# A nanobody against HypA, edit by edit

The target is the hydrogenase maturation factor HypA from Planctomycetota.

Target sequence: MHEAAVAENIIDAVIAQAPKKGGRVIRVVISCGQMNAVNDEAMEFAFDAAAEGTICKGAKLKIKHIPLKAKCKLCGKKFNYDLYDPCCPKCAKSDFEIGEDAPLLLEEIEFEEKR

Starting nanobody, numbered sequentially rather than by an antibody scheme: QVQLVESGGGLVQAGGSLRLSCAASGRTSSISTMGWFRQAQGKEREFVATIVSSSGATYYTNSVKGRFTISRDDATNTVYLQMNSLKPEDTAIYYCAALEVPYGRPIDLTKVQYYWGQGTQVTVSS

Every structure and effect described here is computed, and none rests on a binding measurement.

## The CDR loops along the target's helix

Round 1. Neither Ser53 in the binder's CDR2 nor Lys111 in its CDR3 keeps steady contact with the target. What do Ser53Val and Lys111Ala do?

Result: Predicted binding is about the same, and the starting design remains the baseline. Neither new side chain settles against the target, which probably explains the indifference.

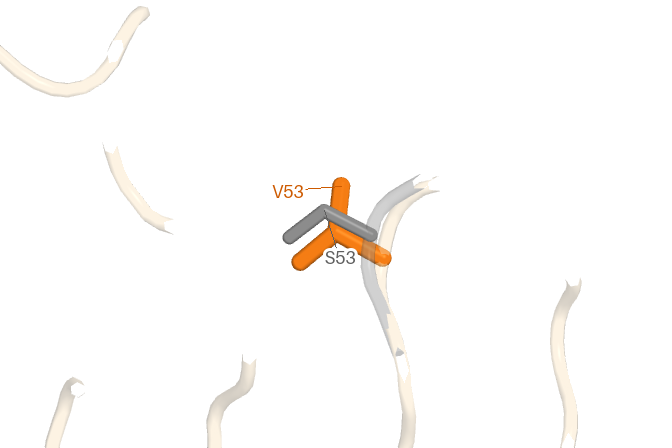
Ser53Val, with no target residue near enough to draw; close-ups show old side chains in gray, new ones in orange and target residues in blue. Dashes in these pictures mark polar contacts in a single prediction; the text goes by what most predictions agree on, which may be fewer bonds.

Round 2. In CDR3, Arg105 grazes the target's Gln17, Glu107, Glu108 and Ile109, while Val112 rests on its Asn9. How do Arg105Pro and Val112Ile fare?

Result: The pair is predicted to strengthen binding and enters the baseline. Pro105 lies against the target's Ile109 and Ile112 stays on its Asn9, though the binder's Pro106 leaves the target's Leu105 and Glu107. Proline may stiffen the loop and isoleucine may fill more space, but their shares cannot be separated.

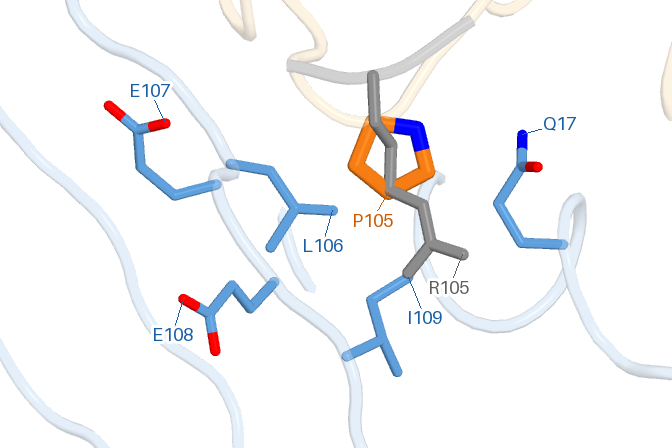
Arg105Pro beside the target's Gln17, Glu107, Glu108 and Ile109.

Round 3. Thr33 in CDR1 touches the target's Ala16, Gly56 in CDR2 skims its Lys20, and Tyr114 in CDR3 hydrogen-bonds to its Asn9 and Asp12. What follows from Thr33Ser, Gly56Ser and Tyr114Lys?

Result: Predicted binding hardly moves, so the baseline stands. Both serines make only faint contact, and Lys114 forms a salt bridge with the target's Asp12. That charge pair may simply offset the lost hydrogen bonds.

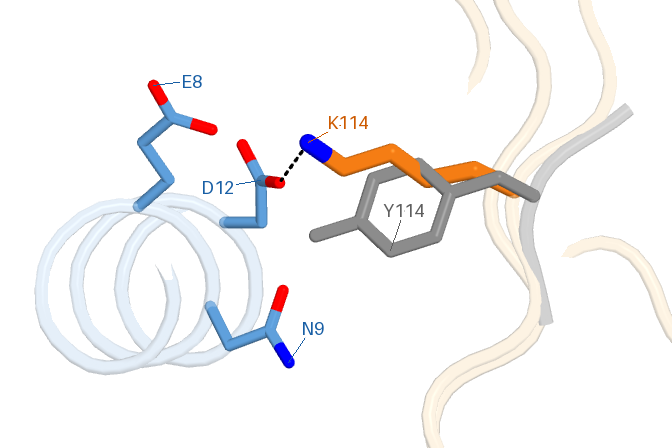
Tyr114Lys near the target's Glu8, Asn9 and Asp12.

Round 4. The binder's Ser54 and Gly56 lie at the fringes of the target's Ala16 and Lys20, respectively, and Leu99 in CDR3 leans on its Asp12. What about Ser54Asp, Gly56Glu and Leu99Phe?

Result: These edits are expected to hurt and are dropped. Asp54 finds no steady partner, and Glu56 makes no salt bridge with the target's Lys20. Phe99 stays on the target's Asp12, while the binder's Thr33 loses Ala16. The aromatic ring may crowd this spot, though the added charges could also be responsible.

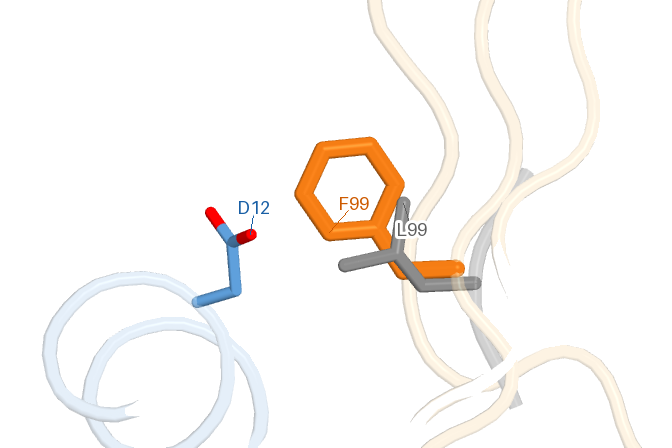
Leu99Phe beside the target's Asp12.

Round 5. The binder's Thr33 and Ile112 meet the target's helix at Ala16 and Asn9. What happens when both shrink, with Thr33Ser and Ile112Ser?

Result: Predicted binding is much weaker, and the baseline is kept. Ser33 scarcely reaches the target's Ala16, and Ser112 has no steady contact. The binder's Val101 also loses Ala16, and its Leu109 loses both packing and a hydrogen bond to Asn9. Since Thr33Ser was tolerated among the edits of round 3, suspicion falls on position 112, whose nonpolar bulk may brace CDR3.

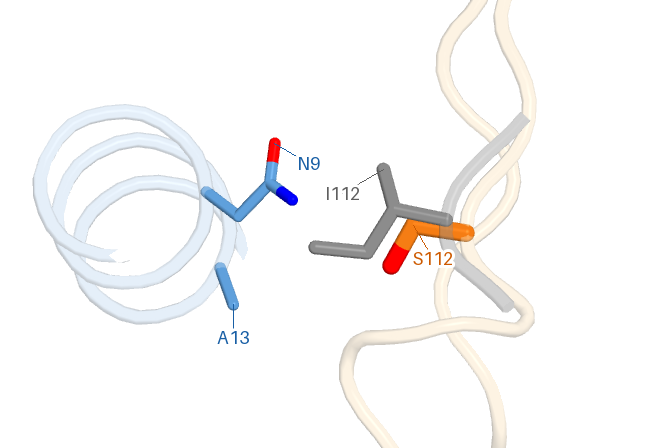
Ile112Ser beside the target's Asn9 and Ala13.

Round 6. Ser55 in CDR2 hydrogen-bonds to the backbone of the target's Ala18 and touches its Pro19 and Lys20, while Ile112 sits on its Asn9. Where do Ser55Asp and Ile112Pro lead?

Result: The pair is predicted to impair binding severely and is discarded. The binder cannot be placed reliably, so there are no new contacts to read. Aspartate normally cannot donate a hydrogen bond as serine does, and proline may distort CDR3; either could contribute.

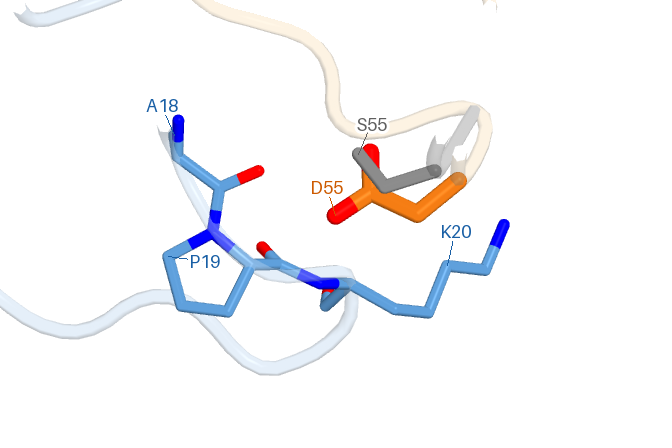
Ser55Asp, overlaid on the earlier design's pose, near the target's Ala18, Pro19 and Lys20.

## CDR3 and the target's strand

Round 7. The binder's Ile107 touches the target's Gln17 and Leu106, pairing backbones with the latter. Leu109 pairs likewise with the target's Leu104, hydrogen-bonds through its backbone to Asn9, and nestles among Asn9, Ile10 and Leu104 to Leu106. What is the effect of Ile107Val and Leu109Met?

Result: Predicted binding is weaker, so neither edit is kept. The backbone pairing survives, but Val107 loses the target's Gln17, and Met109 loses its Leu106 and the hydrogen bond to Asn9. Shape appears to matter here as well as hydrophobicity.

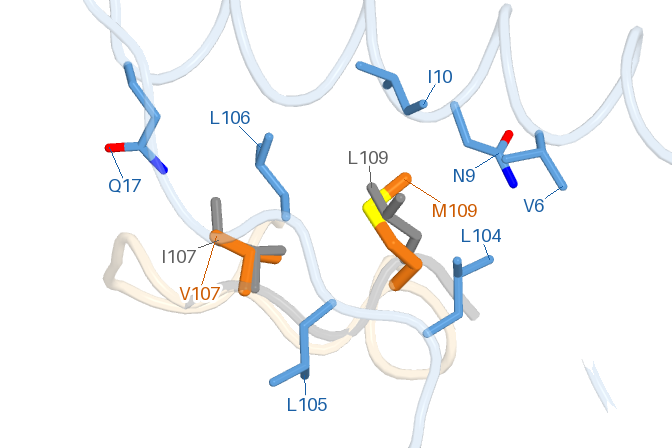
Leu109Met and Ile107Val among the target's Asn9, Ile10, Gln17 and Leu104 to Leu106.

Round 8. The same Ile107 and Leu109 lie between the target's helix and strand. How do Ile107Phe and Leu109Gly compare?

Result: They are expected to hurt badly, and the baseline holds. No trustworthy arrangement of the complex emerges. Glycine would leave the hydrophobic site empty and loosen the backbone, and phenylalanine may be too large nearby.

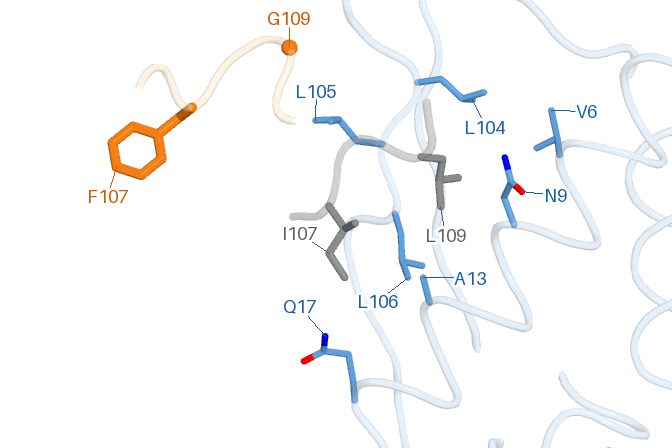
Leu109Gly and Ile107Phe, overlaid on the earlier design's pose, near the target's Asn9, Ala13, Gln17 and Leu104 to Leu106.

## The flanks and the target's Asp12

Round 9. Tyr59 in CDR2 covers the target's Ile15, Ala18 and Ile55, and Asp108 in CDR3 touches its Leu105. What comes of Tyr59Leu and Asp108Glu?

Result: Together they are predicted to improve binding, and both are carried forward. Leu59 keeps the tyrosine's partners, while Glu108 extends to the target's Pro103 as well as Leu105. The binder's Ala57 gains the target's Ala18, and its Val52 loses Ile15. Leucine plausibly suits this nonpolar patch and glutamate offers more reach, but neither is tested alone.

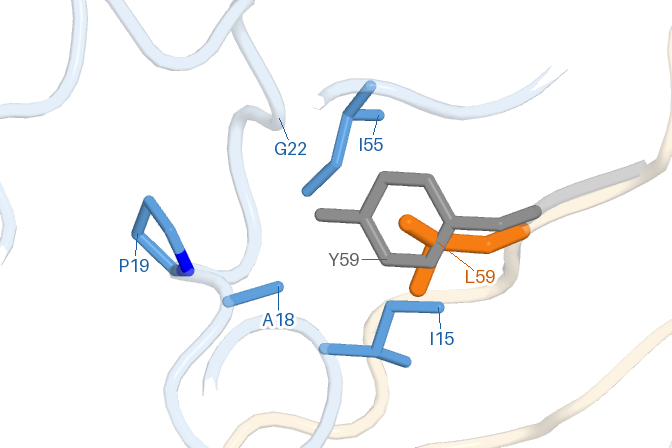
Tyr59Leu beside the target's Ile15, Ala18 and Ile55.

Round 10. Ser32 in CDR1 brushes the target's Ala16, Leu99 rests on its Asp12, and Ile107 touches its Ala13, Gln17 and Leu106. What do Ser32Arg, Leu99Val and Ile107Leu bring?

Result: Predicted binding is essentially unchanged, as is the baseline. Arg32 settles on the target's Ala16, Val99 draws back from Asp12, and Leu107 loses Gln17. The binder's Thr33 and Val52 pick up the target's Ile15, and its Ile112 reaches Ala13. Gains and losses may cancel.

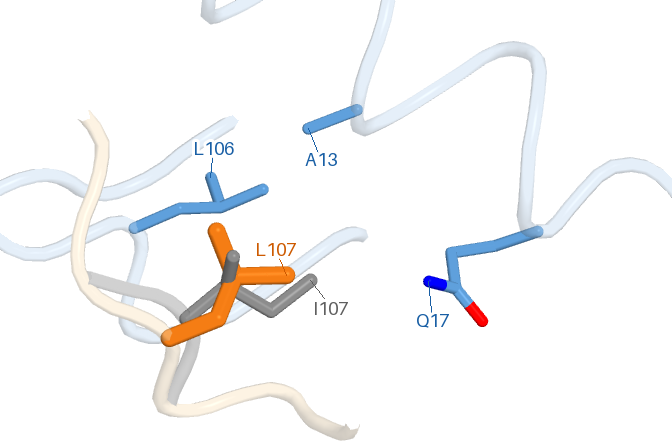
Ile107Leu beside the target's Ala13, Gln17 and Leu106.

Round 11. The binder's Thr33 touches the target's Ala16, and Tyr114 hydrogen-bonds to its Asn9 and Asp12. What happens with Thr33His and Tyr114Asn?

Result: The pair is predicted to weaken binding greatly and is not adopted. His33 lies against the target's Ile15 and Ala16, but Asn114 only just reaches Asp12, and the binder's Ala57 loses Ala18. The likely cost is that the tyrosine's hydrogen bonds go unreplaced.

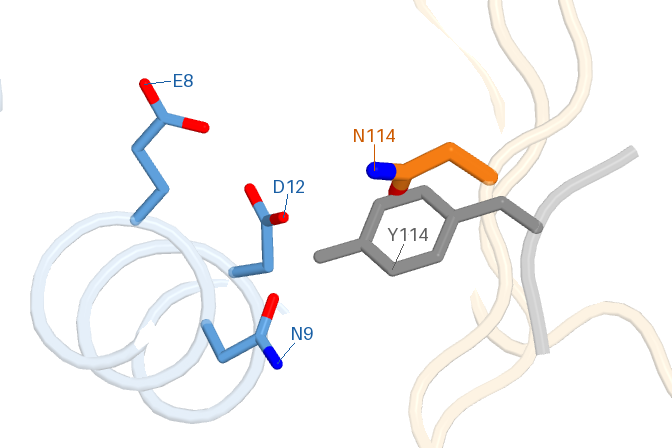
Tyr114Asn near the target's Glu8, Asn9 and Asp12.

Round 12. The baseline still has Thr33 on the target's Ala16, with Leu99 and Tyr114 at its Asp12. What if Thr33His and Tyr114Asn come with Leu99Thr?

Result: Predicted binding is stronger, and all three join the baseline. His33 now hydrogen-bonds to the target's Asp12 and touches Ile15. Thr99 stays against Asp12, while Asn114 remains marginal. The binder's Gly104 and Pro105 engage the target's Gln17, and Val52 regains Ile15, although contacts with the target's Pro19, Ile55 and Leu106 are thinned.

Only Leu99Thr separates this design from that of round 11, so it makes the difference in this setting. The smaller, polar threonine probably lets histidine reach the carboxylate.

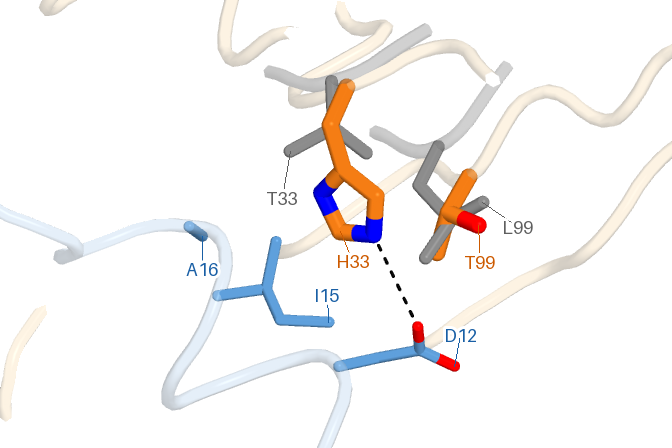
Thr33His and Leu99Thr beside the target's Asp12, Ile15 and Ala16.

Round 13. The binder's Ile112 now spans the target's Asn9, Asp12 and Ala13, and Asn114 skims Asp12. How do Ile112Phe and Asn114Tyr fare?

Result: This pair is expected to hurt considerably and is set aside. Phe112 keeps the same partners, and Tyr114 hydrogen-bonds to the target's Asp12 again. However, the binder's His33 loses its hydrogen bond to Asp12, Thr99 loses contact with it, and Ile107 leaves the target's Ala13. The rings may displace these neighbors, at a cost that added contacts with the target's Ala16, Pro19 and Ile55 do not repay.

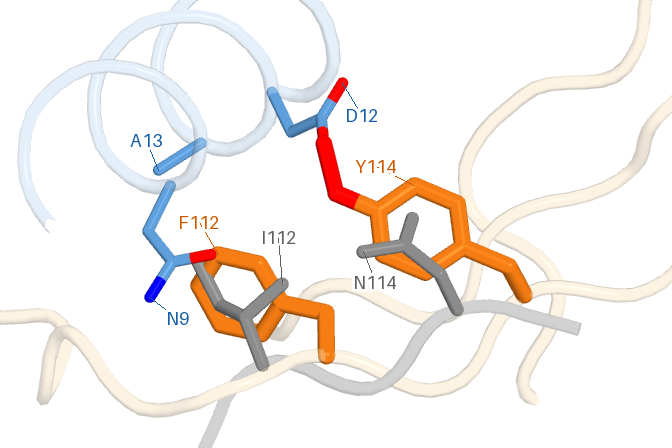
Ile112Phe and Asn114Tyr beside the target's Asn9, Asp12 and Ala13.

## Across the interface from CDR2 to CDR3

Round 14. The binder's Ala57 touches the target's Ala18, the Gly104 backbone hydrogen-bonds to its Gln17, and Leu109 sits between its helix and strand. What do Ala57Asn, Gly104Arg and Leu109Tyr do?

Result: Predicted binding is far weaker, and the baseline stays. The modelled placement is too uncertain to interpret. Tyrosine may overfill the leucine's site, but all three edits add bulk at points of contact.

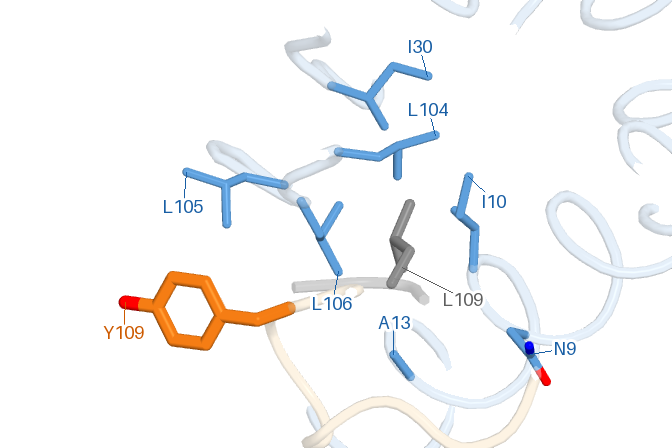
Leu109Tyr among the target's Asn9, Ile10, Ile30 and Leu104 to Leu106.

Round 15. His33 hydrogen-bonds to the target's Asp12, Val52 rests on its Ile15 and Ala16, and Ser55 hydrogen-bonds to its Ala18 backbone. What follows from His33Ala, Val52Phe and Ser55Ile?

Result: The set is predicted to impair binding sharply and is dropped. Ala33 has no steady contact, and Phe52 retains only the target's Ile15. The binder's new Ile55 spreads over the target's Ala18, Pro19 and Lys20, while its Ala57, Leu59 and Thr99 lose their former partners. The new nonpolar contacts apparently cannot replace the lost hydrogen bonds and close fit.

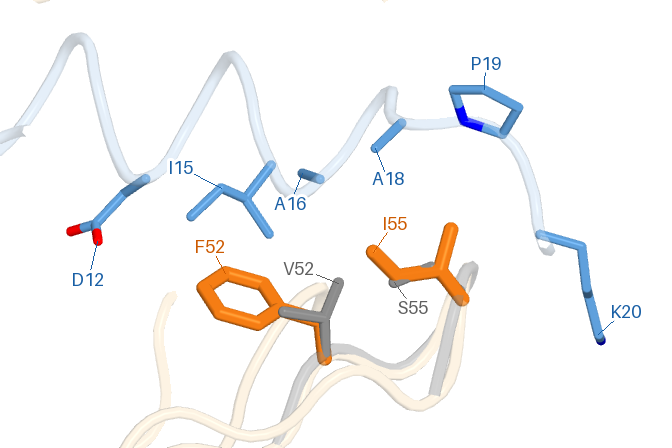
Ser55Ile and Val52Phe near the target's Ile15, Ala16 and Ala18 to Lys20, with the old binder overlaid on the new pose.

Round 16. In CDR3, Pro106 touches the target's Leu105, and Ile112 covers its Asn9, Asp12 and Ala13. What about Pro106Tyr and Ile112Leu?

Result: The edits are predicted to weaken binding, so the baseline is retained. Tyr106 adds the target's Glu107, but Leu112 loses its Ala13. The binder's Gly104 and Pro105 let go of the target's Gln17, even as contacts form with its Ile30, Ile55 and Leu106. Losing either proline's rigidity or isoleucine's shape may shift the loop.

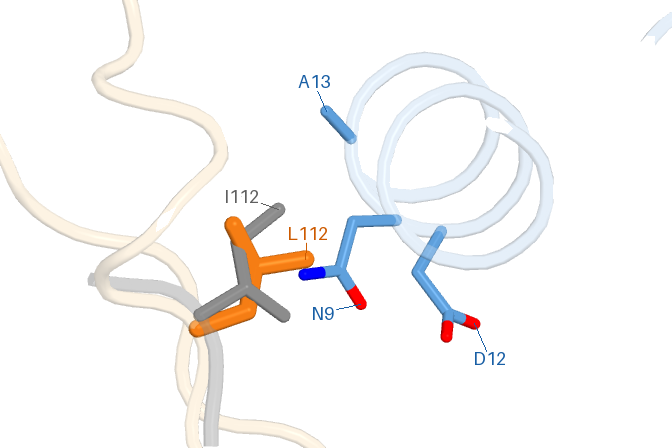
Ile112Leu beside the target's Asn9, Asp12 and Ala13.

Round 17. His33 hydrogen-bonds to the target's Asp12, Leu59 touches its Ile15, and Glu108 lies along its Pro103 and Leu105. Where do His33Ala, Leu59Tyr and Glu108Asp lead?

Result: Predicted binding is much weaker, and none is kept. Ala33 again lacks steady contact, and Asp108 only grazes the target. Tyr59 trades the target's Ile15 for Ala18, Ile55 and a hydrogen bond to the Pro19 backbone, while CDR3 loses its hold on Gln17. Undoing round 9 and removing the histidine may both contribute.

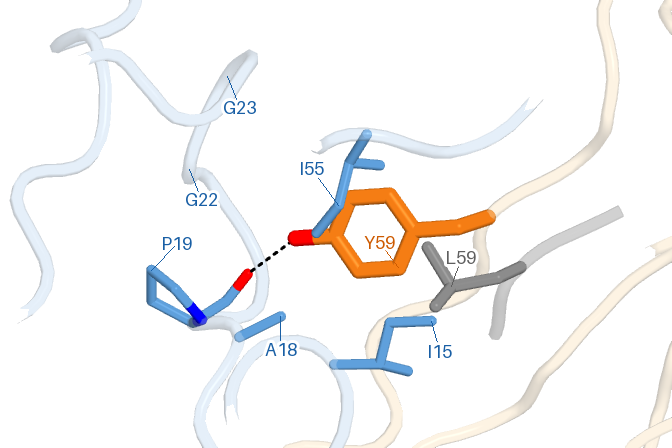
Leu59Tyr near the target's Ile15, Ala18, Pro19 and Ile55.

## What HypA asks of a binder

The best design comes from round 12 and carries Thr33His, Tyr59Leu, Leu99Thr, Arg105Pro, Asp108Glu, Val112Ile and Tyr114Asn. Its predicted binding is much stronger than at the start, and its interface is modelled with confidence.

Final sequence: QVQLVESGGGLVQAGGSLRLSCAASGRTSSISHMGWFRQAQGKEREFVATIVSSSGATLYTNSVKGRFTISRDDATNTVYLQMNSLKPEDTAIYYCAATEVPYGPPIELTKIQNYWGQGTQVTVSS

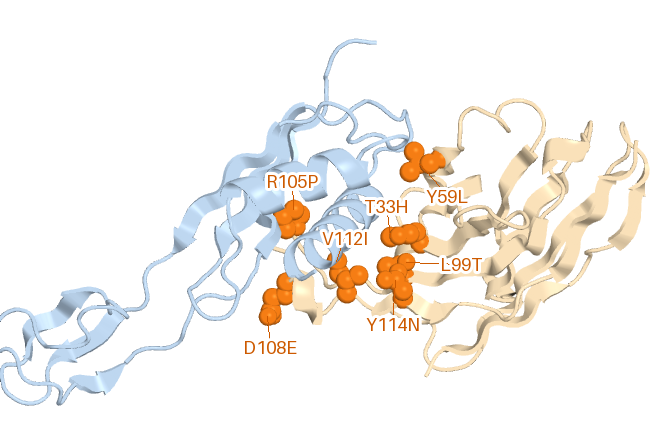
The whole final complex, with the target in pale blue, the binder in pale orange and side chains changed from the start as orange spheres.

Because edits come in groups, most preferences at single positions are inferences. The predictions favor a CDR3 that pairs backbones with the target's Leu104 and Leu106 through branched aliphatic residues: leucine at binder position 109 and isoleucine, or perhaps leucine, at 107. Around them, they favor Gly104 and prolines at 105 and 106 in the turn beside the target's Gln17, glutamate at 108, and isoleucine at 112 against the target's helix.

At the target's Asp12, they favor a hydrogen-bond donor with room to reach it, here the binder's His33 supported by Thr99. Near the target's Ile15 to Ala18, they favor modest nonpolar side chains at binder positions 52, 57 and 59, with Ser55 bonding to the backbone.

The predictions disfavor aromatic bulk at binder positions 52, 99, 107, 109 and 112, emptying 109 or 112, proline at 112, and added acids in CDR2. Above all, they warn against removing a hydrogen-bond partner of the target's Asp12 without supplying another interaction in its place.